Interviewer: The target is the ribosome maturation factor RimM from Prochlorococcus marinus: MIIKNEWLIVGFITSCHGINGQLKVKSLSDFEERFLKPGMRWLQKESEHPSKIELISGFKQPGKEIFIVKFKGINTRNHAEQLKKCKLLVKSDKLPKLKKEEFHLLELIDLEVKTLENDELKIIGKVINLENEKNNLLIIELFKNQKKVLIPFVKEIVPLVDIKNNFLIINPPNGLLEL

The starting design is a 74-residue minibinder: MEYYIQVLGNFIEAKARRLGKFSDAEVRRFRQQLGDKLRELVRANAGLSEKELAQIPLNAMVEFAREVKALAEQ

A model of the two together, with the target as the first chain:
């Protein structure tokens, strides 16, 4: 199983706009729809892993390469202040097609993690990140104790990934989750 | 099988670094030691089915991680 991570930087959040959580984004892209078309985007603060965010709307300031955008859940100036200096990312339209067992990192984040216990699939946590893009290690947060654990992303431990239904199944060896 | 061993090596490297008690050189040594151990185990068990052979490295990795953790606590 292979994780590919192909993001394109399209903008940089420079400042807050107004009191209702809007933000100014300096464009690094020739495509205005990057900042206008509602949908999923990714934000990266400094060198942290990107996190998902949903663009609700946007408009261009006339005569400038600056857009005013609104993200879901960012409703106040205080919330917007926390997003200043983030890079705005999208998936590249020129990426090669993925092979059957290749996954984009962004498709894996927030998947529910299930395991087979007592002949039933039980939700035990969620994928929250990747330890290192080149290491093929998932970081999973367990719901029971909020512990973050590393899981090698190999078929032997992760036999099923179902992006459409938002879950994956793990079959870890004894002791792995307690490390 | 070599890719599989590399991913398990990545796990040991990440766990050893998170313990915060080892130099970069020591972490690379742990990774090499696990890799060598896993390759030997695979070779010694070449008569097993693919599914059986896949499980032996996983168990060995977990035990090696416990040994590394114990060293950090000394």
């Amino acid at each position: 199983m292979i994780i590919k991570n192909e993001w394109l930087i399209v903008g940089f959040i420079t400042s807050c706009h107004g009191i209702n959580g809007q933000l100014k984004v300096k464009s690094l892209s020739d495509f205005e729809e990057r900042f206008l078309k509602p949908g999923m985007r990714w934000l990266q603060k400094e060198s942290e892993h990107p996190s998902k965010i949903e663009l609700i709307s946007g408009f261009k300031q006339p005569g400038k390469e600056i857009f005013i955008v609104k993200f879901k859940g960012i409703n106040t100036r205080n919330h917007a202040e926390q997003l200043k200096k983030c890079k705005l990312l999208v998936k590249s339209d020129k990426l090669p097609k993925l092979k059957k067992e290749e996954f984009h990192l962004l498709e894996l984040i927030d998947l529910e993690v299930k395991t087979l216990e007592n002949d039933e699939l039980k939700i035990i946590g969620k994928v929250i990140n990747l330890e290192n893009e080149k290491n093929n290690l998932l970081i999973i947060e367990l719901f029971k104790n909020q512990k973050k654990v590393l899981i090698p992303f190999v078929k032997e431990i992760v036999p099923l990934v179902d992006i459409k239904n938002n879950f994956l199944i793990i079959n870890p060896p004894n002791g792995l989750l307690e490390l | 099988m070599e890719y599989y061993i590399q991913v398990l090596g990545n796990f040991i490297e990440a766990k050893a670094r998170r313990l915060g008690k080892f130099s970069d050189a020591e972490v690379r040594r742990f990774r090499q030691q696990l890799g060598d151990k896993l390759r030997e185990l695979v070779r010694a068990n070449a008569g097993l089915s693919e599914k059986e052979l896949a499980q032996i490295p996983l168990n060995a990795m977990v035990e090696f991680a416990r040994e590394v953790k114990a060293l950090a606590e000394q």

How does it sit?

Designer: It lays helices 1 and 3 against the target. Helix 1 covers target strand residues Leu137, Leu150 and Pro152 and nearby loops, while helix 3 meets target Glu156, Ile157 and the stretch from Pro173 to Leu179. All structures and binding effects here are computed, not measured.

Interviewer: Taking that as the parent, is binding diminished by Val7 to Ala?

Designer: Yes, predicted binding is diminished. Val7, in helix 1, rests against target Asn136, Pro152 and Val154. Alanine only grazes this area and loses Pro152, probably because it is too short.

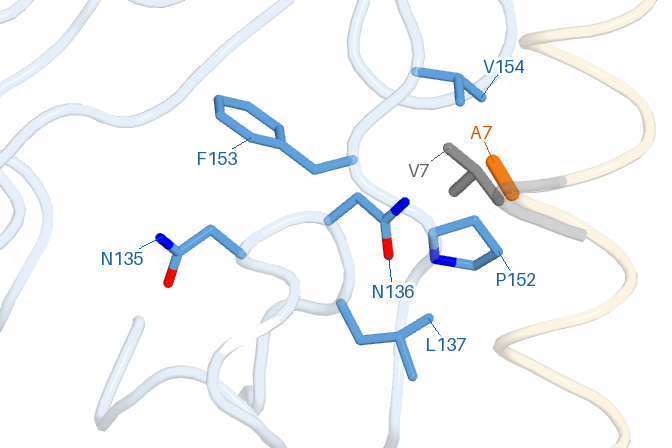
Val7 to Ala, with the old side chain gray, the new one orange, and target residues including Asn136, Pro152 and Val154 blue. The close-ups each come from a single predicted structure, whose polar contacts are dashed; the text goes by what most predictions agree on, which may be fewer bonds.

Interviewer: Does binding survive Asn10 to Glu intact?

Designer: Yes, it is predicted to be about the same. This helix 1 asparagine hydrogen-bonds to the backbone of target Asn135. Glutamate instead bonds to target Asn136 and forms a salt bridge with Lys134, which also ends up near the binder's like-charged Arg31. The changes may cancel.

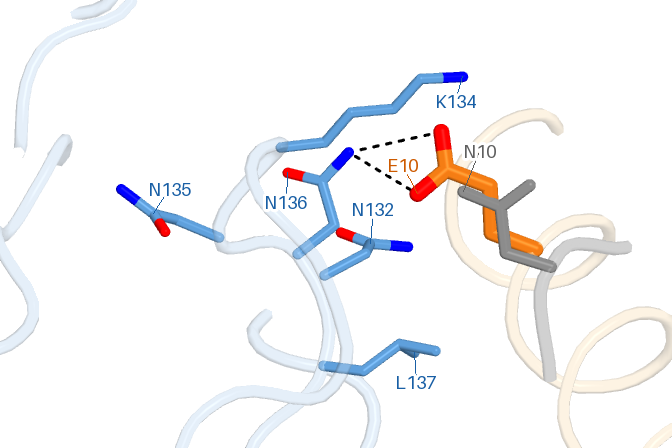
Asn10 to Glu, with target Lys134, Asn135 and Asn136.

Interviewer: Is the effect of Arg18 to Glu on affinity positive, negative, or null?

Designer: Essentially null, as modelled. Helix 1 gives up a salt bridge to target Glu131 and contact with Leu150, and the glutamate finds no lasting partner. That bridge appears dispensable.

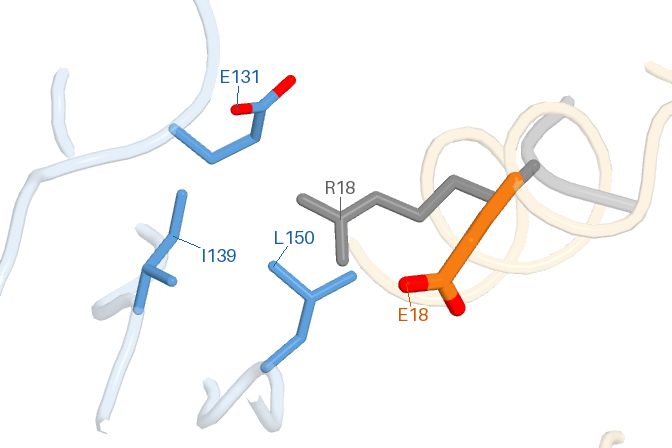
Arg18 to Glu, with target Glu131 and Leu150.

Interviewer: Does the Arg17 to Lys design outperform the parent?

Designer: No, predicted binding is on par. Neither side chain holds a target contact from this helix 1 position, and the charge is preserved.

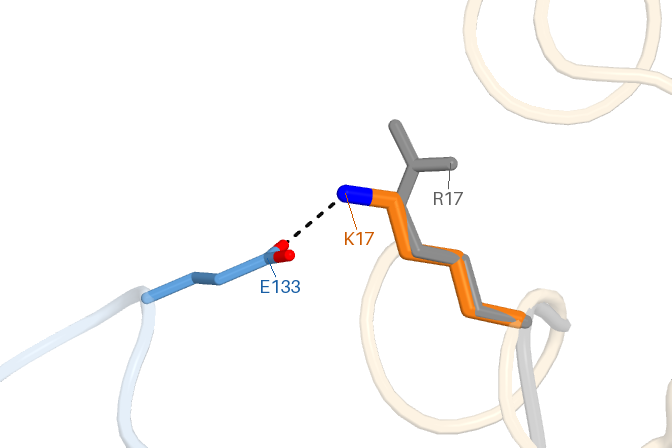
Arg17 to Lys, with target Glu133.

Interviewer: What's the effect of Phe11 to Ile, in brief?

Designer: Strongly negative for predicted binding. From helix 1, Phe11 nestles among target Leu137, Leu150, Pro152, Leu176 and Leu179. With isoleucine the binder cannot be placed reliably, which suggests that hydrophobicity alone is not enough here.

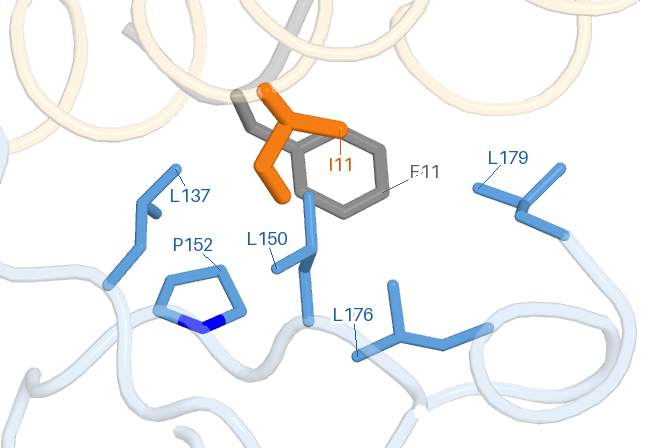
Phe11 to Ile, with target Leu137, Leu150, Pro152, Leu176 and Leu179.

Interviewer: Does the Val7 to Trp design retain less affinity than the parent?

Designer: Yes, far less in the prediction. Tryptophan still touches target Asn136 and Val154, but both it and binder Leu8 are off target Pro152. Given the alanine result, the site seems to suit a medium-sized side chain.

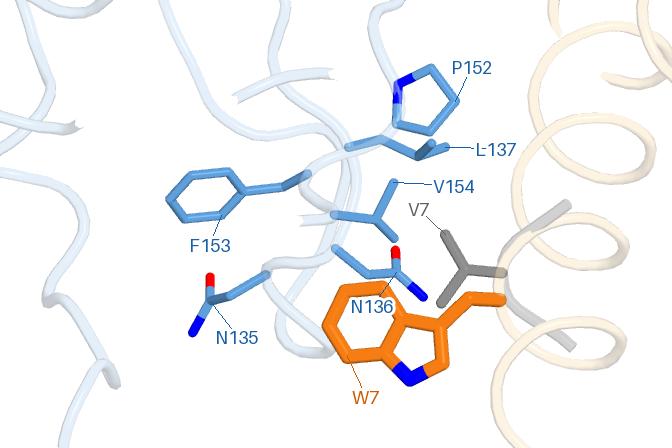
Val7 to Trp, with target Asn136, Pro152 and Val154.

Interviewer: Is binding diminished by Phe11 to Val?

Designer: Yes, predicted binding falls sharply, and no dependable arrangement of the complex emerges. Valine is probably too small to span the target leucines that the ring reaches.

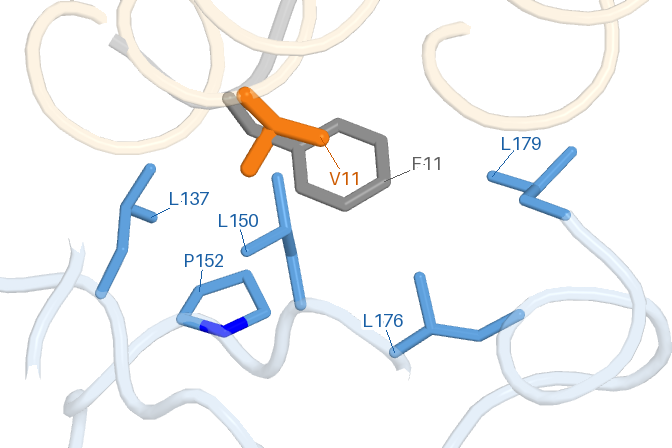
Phe11 to Val, with target Leu137, Leu150 and Leu176.

Interviewer: Does binding survive Asn10 to Ser intact?

Designer: Yes, computed binding holds about level. Serine trades the hydrogen bond to target Asn135 for one to Asn136, apparently an even exchange.

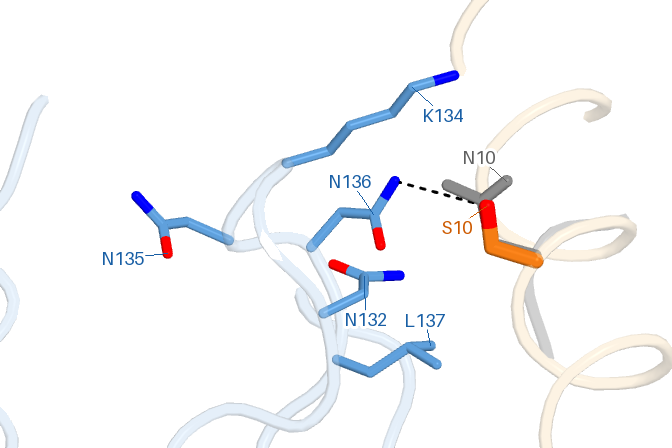
Asn10 to Ser, with target Asn135 and Asn136.

Interviewer: Is the effect of Asn10 to Ala positive, negative, or null?

Designer: Roughly null for predicted affinity. Alanine merely brushes target Asn132, Asn136 and Leu137. Its side chain cannot form hydrogen bonds, so those at this position seem to add little.

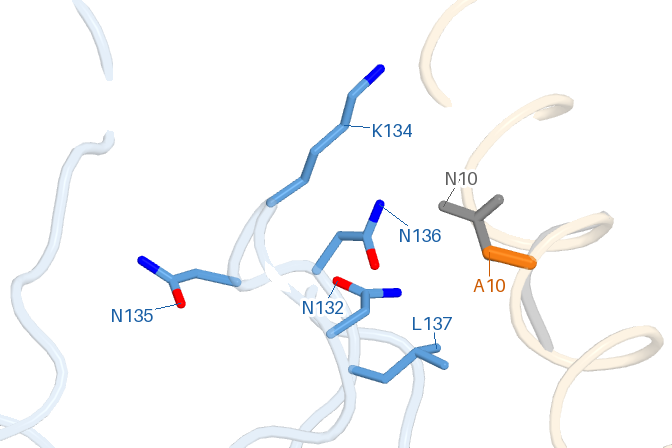
Asn10 to Ala, with target Asn132, Asn136 and Leu137.

Interviewer: Is it fair to say that Ala65 to Phe outperforms the parent?

Designer: No, it is predicted to underperform. Either residue meets target Leu179 from helix 3. With the ring, binder Val62 exchanges target Gly175 for Leu179, and binder Met61 leaves target Pro152. The bulk may disturb neighboring packing.

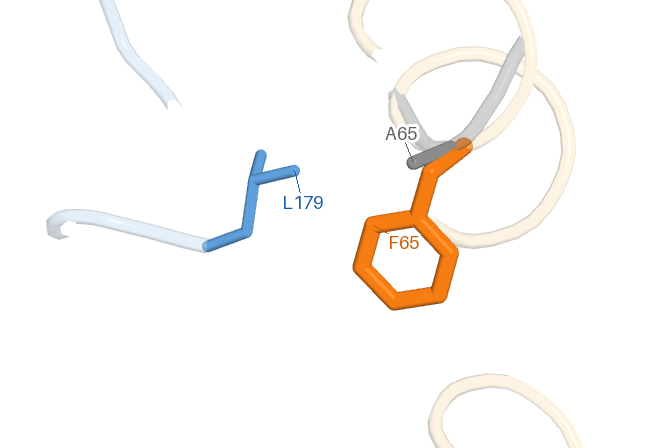
Ala65 to Phe, with target Leu179 and the old binder laid onto the new pose.

Interviewer: Briefly, what's the effect of Phe11 to Asp?

Designer: Strongly negative, by prediction. There is no trustworthy pose to inspect, but putting a short, charged side chain among the target's leucines would likely cost both packing and hydration.

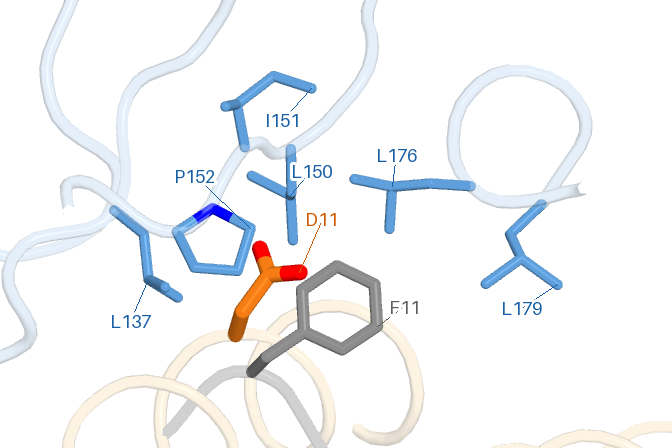
Phe11 to Asp, laid onto the parent's pose, with target Leu137, Leu150 and Pro152.

Interviewer: Does the Ala14 to His design retain less affinity than the parent?

Designer: Yes, it is expected to retain less. Ala14, in helix 1, touches target Glu131. Histidine adds a hydrogen bond there and reaches target Leu150, but binder Arg18 loses both partners and binder Lys15 loses Leu150. Since replacing Arg18 is tolerated, crowding seems a likelier cause than the broken salt bridge alone.

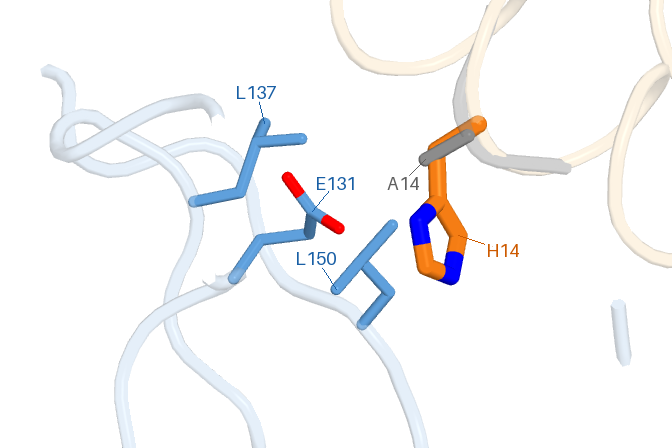
Ala14 to His, with target Glu131 and Leu150.

Interviewer: Is binding diminished by Phe11 to Leu?

Designer: Yes, predicted binding drops, though less than with the other substitutions here. Leucine keeps target Leu137, Leu150 and Pro152 but misses Leu176 and Leu179, and binder Lys15 and Met61 lose contacts too. The ring seems to matter because it bridges the target's strands and its C-terminal end.

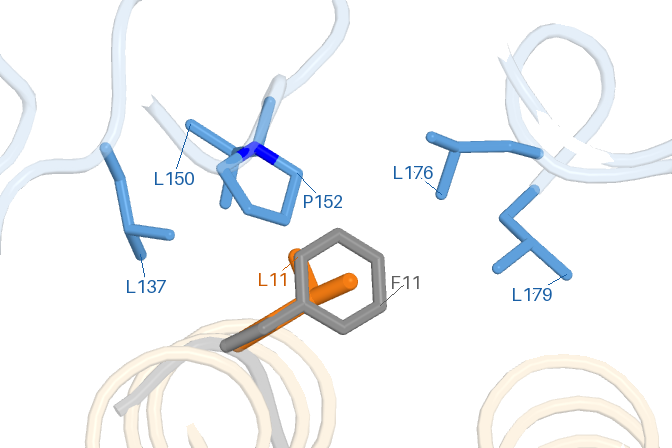
Phe11 to Leu, with target Leu137, Leu150, Pro152, Leu176 and Leu179.

Interviewer: Does binding survive Lys15 to Tyr intact?

Designer: Yes, and it is predicted to improve, so this design becomes the parent. Lys15, in helix 1, lies against target Leu150 and Leu179 and hydrogen-bonds to the latter's backbone. Tyrosine keeps only the packing against Leu179. An uncharged ring may suit that nonpolar surface better, but the contacts alone don't explain the gain.

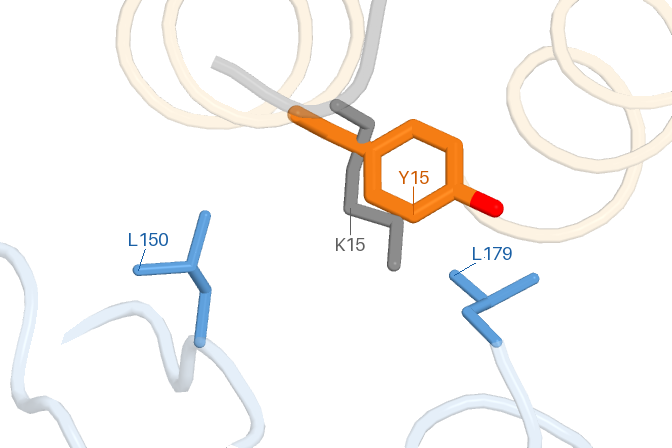
Lys15 to Tyr, with target Leu150 and Leu179.

Interviewer: Is the effect of adding Leu58 to Tyr positive, negative, or null?

Designer: Negative for computed affinity. Leu58, in helix 3, sits against target Ile157 and Pro173. Tyrosine keeps both and adds target Val154 and a hydrogen bond to Glu156. However, binder Val7 loses target Pro152 and binder Ala54 loses Glu156, so the ring may gain at its neighbors' expense.

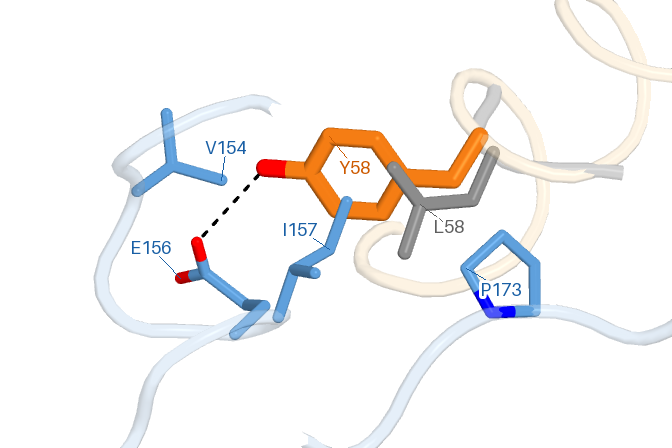
Leu58 to Tyr, with target Val154, Glu156, Ile157 and Pro173.

Interviewer: Does the Met61 to Gly design outperform the parent?

Designer: No, its predicted binding is weaker. Glycine cannot reach target Pro152 as methionine does. The binder shifts, its Leu8 leaving Pro152 and its Leu58 leaving target Pro173. Glycine may also loosen helix 3, where it sits.

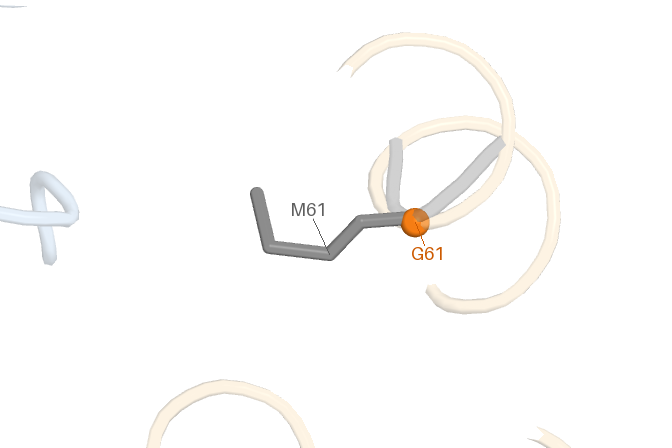
Met61 to Gly, with the old binder laid onto the new pose and no target residue near enough to draw.

Interviewer: What's the effect of Leu58 to Ala?

Designer: Positive, as predicted binding goes, and the substitution joins Tyr15 in the parent. Alanine keeps target Pro173 and gives up Ile157, while the binder resettles with its Tyr3 against target Val154. A smaller side chain may let the helices seat better.

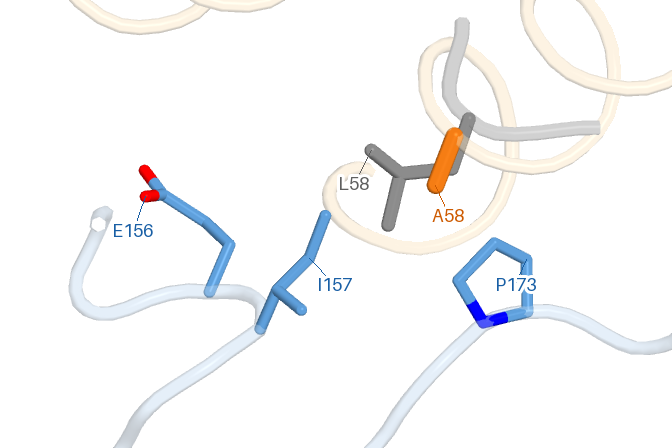
Leu58 to Ala, with target Ile157 and Pro173.

Interviewer: Does the Ala58 to Trp design retain less affinity than that parent?

Designer: Yes, far less as modelled. Tryptophan reaches target Pro152, Val154 and Ile157 as well as Pro173, but the binder moves. Its Tyr4 loses target Val154, and its Val7 loses target Asn136 and Pro152. As with tyrosine, bulk here seems to compromise helix 1 packing, despite new hydrogen bonds.

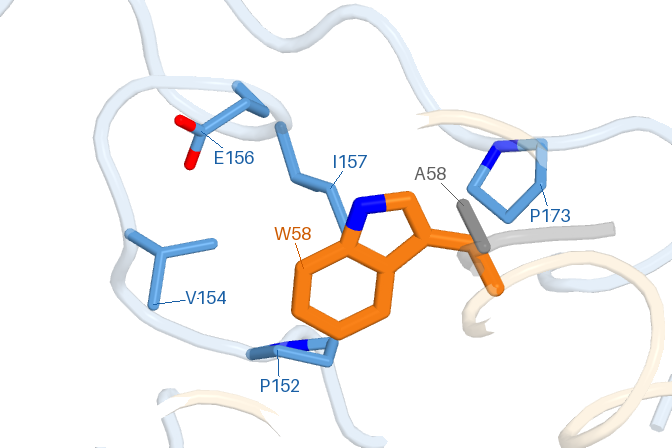
Ala58 to Trp, with target Pro152, Val154, Ile157 and Pro173.

Interviewer: Which design is best overall?

Designer: The one carrying Lys15 to Tyr and Leu58 to Ala: MEYYIQVLGNFIEAYARRLGKFSDAEVRRFRQQLGDKLRELVRANAGLSEKELAQIPANAMVEFAREVKALAEQ

It is predicted to bind far better than the start, with a confidently modelled interface.

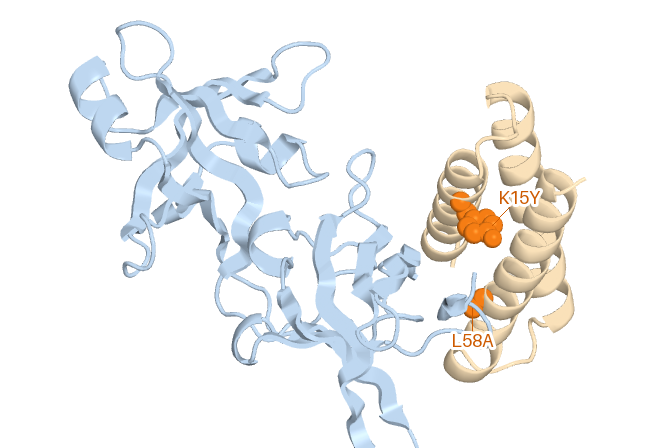
The final complex, with the target pale blue, the binder pale orange, and binder Tyr15 and Ala58 as orange spheres.

Interviewer: What does this target want from a binder?

Designer: The predictions favor closely fitted nonpolar packing around target Pro152 and the nearby leucines. On the binder, that means phenylalanine at 11, a medium-sized residue like valine at 7, and methionine's reach at 61. They also favor tyrosine at 15, against target Leu179, and a small alanine at 58, against target Pro173.

Binder positions 10, 17 and 18 tolerate the substitutions tried, even where polar bonds are lost. The predictions argue against shrinking 7, 11 or 61, putting a negative charge at 11, or adding bulky rings at 7, 14, 58 or 65, where a larger side chain costs its neighbors their contacts.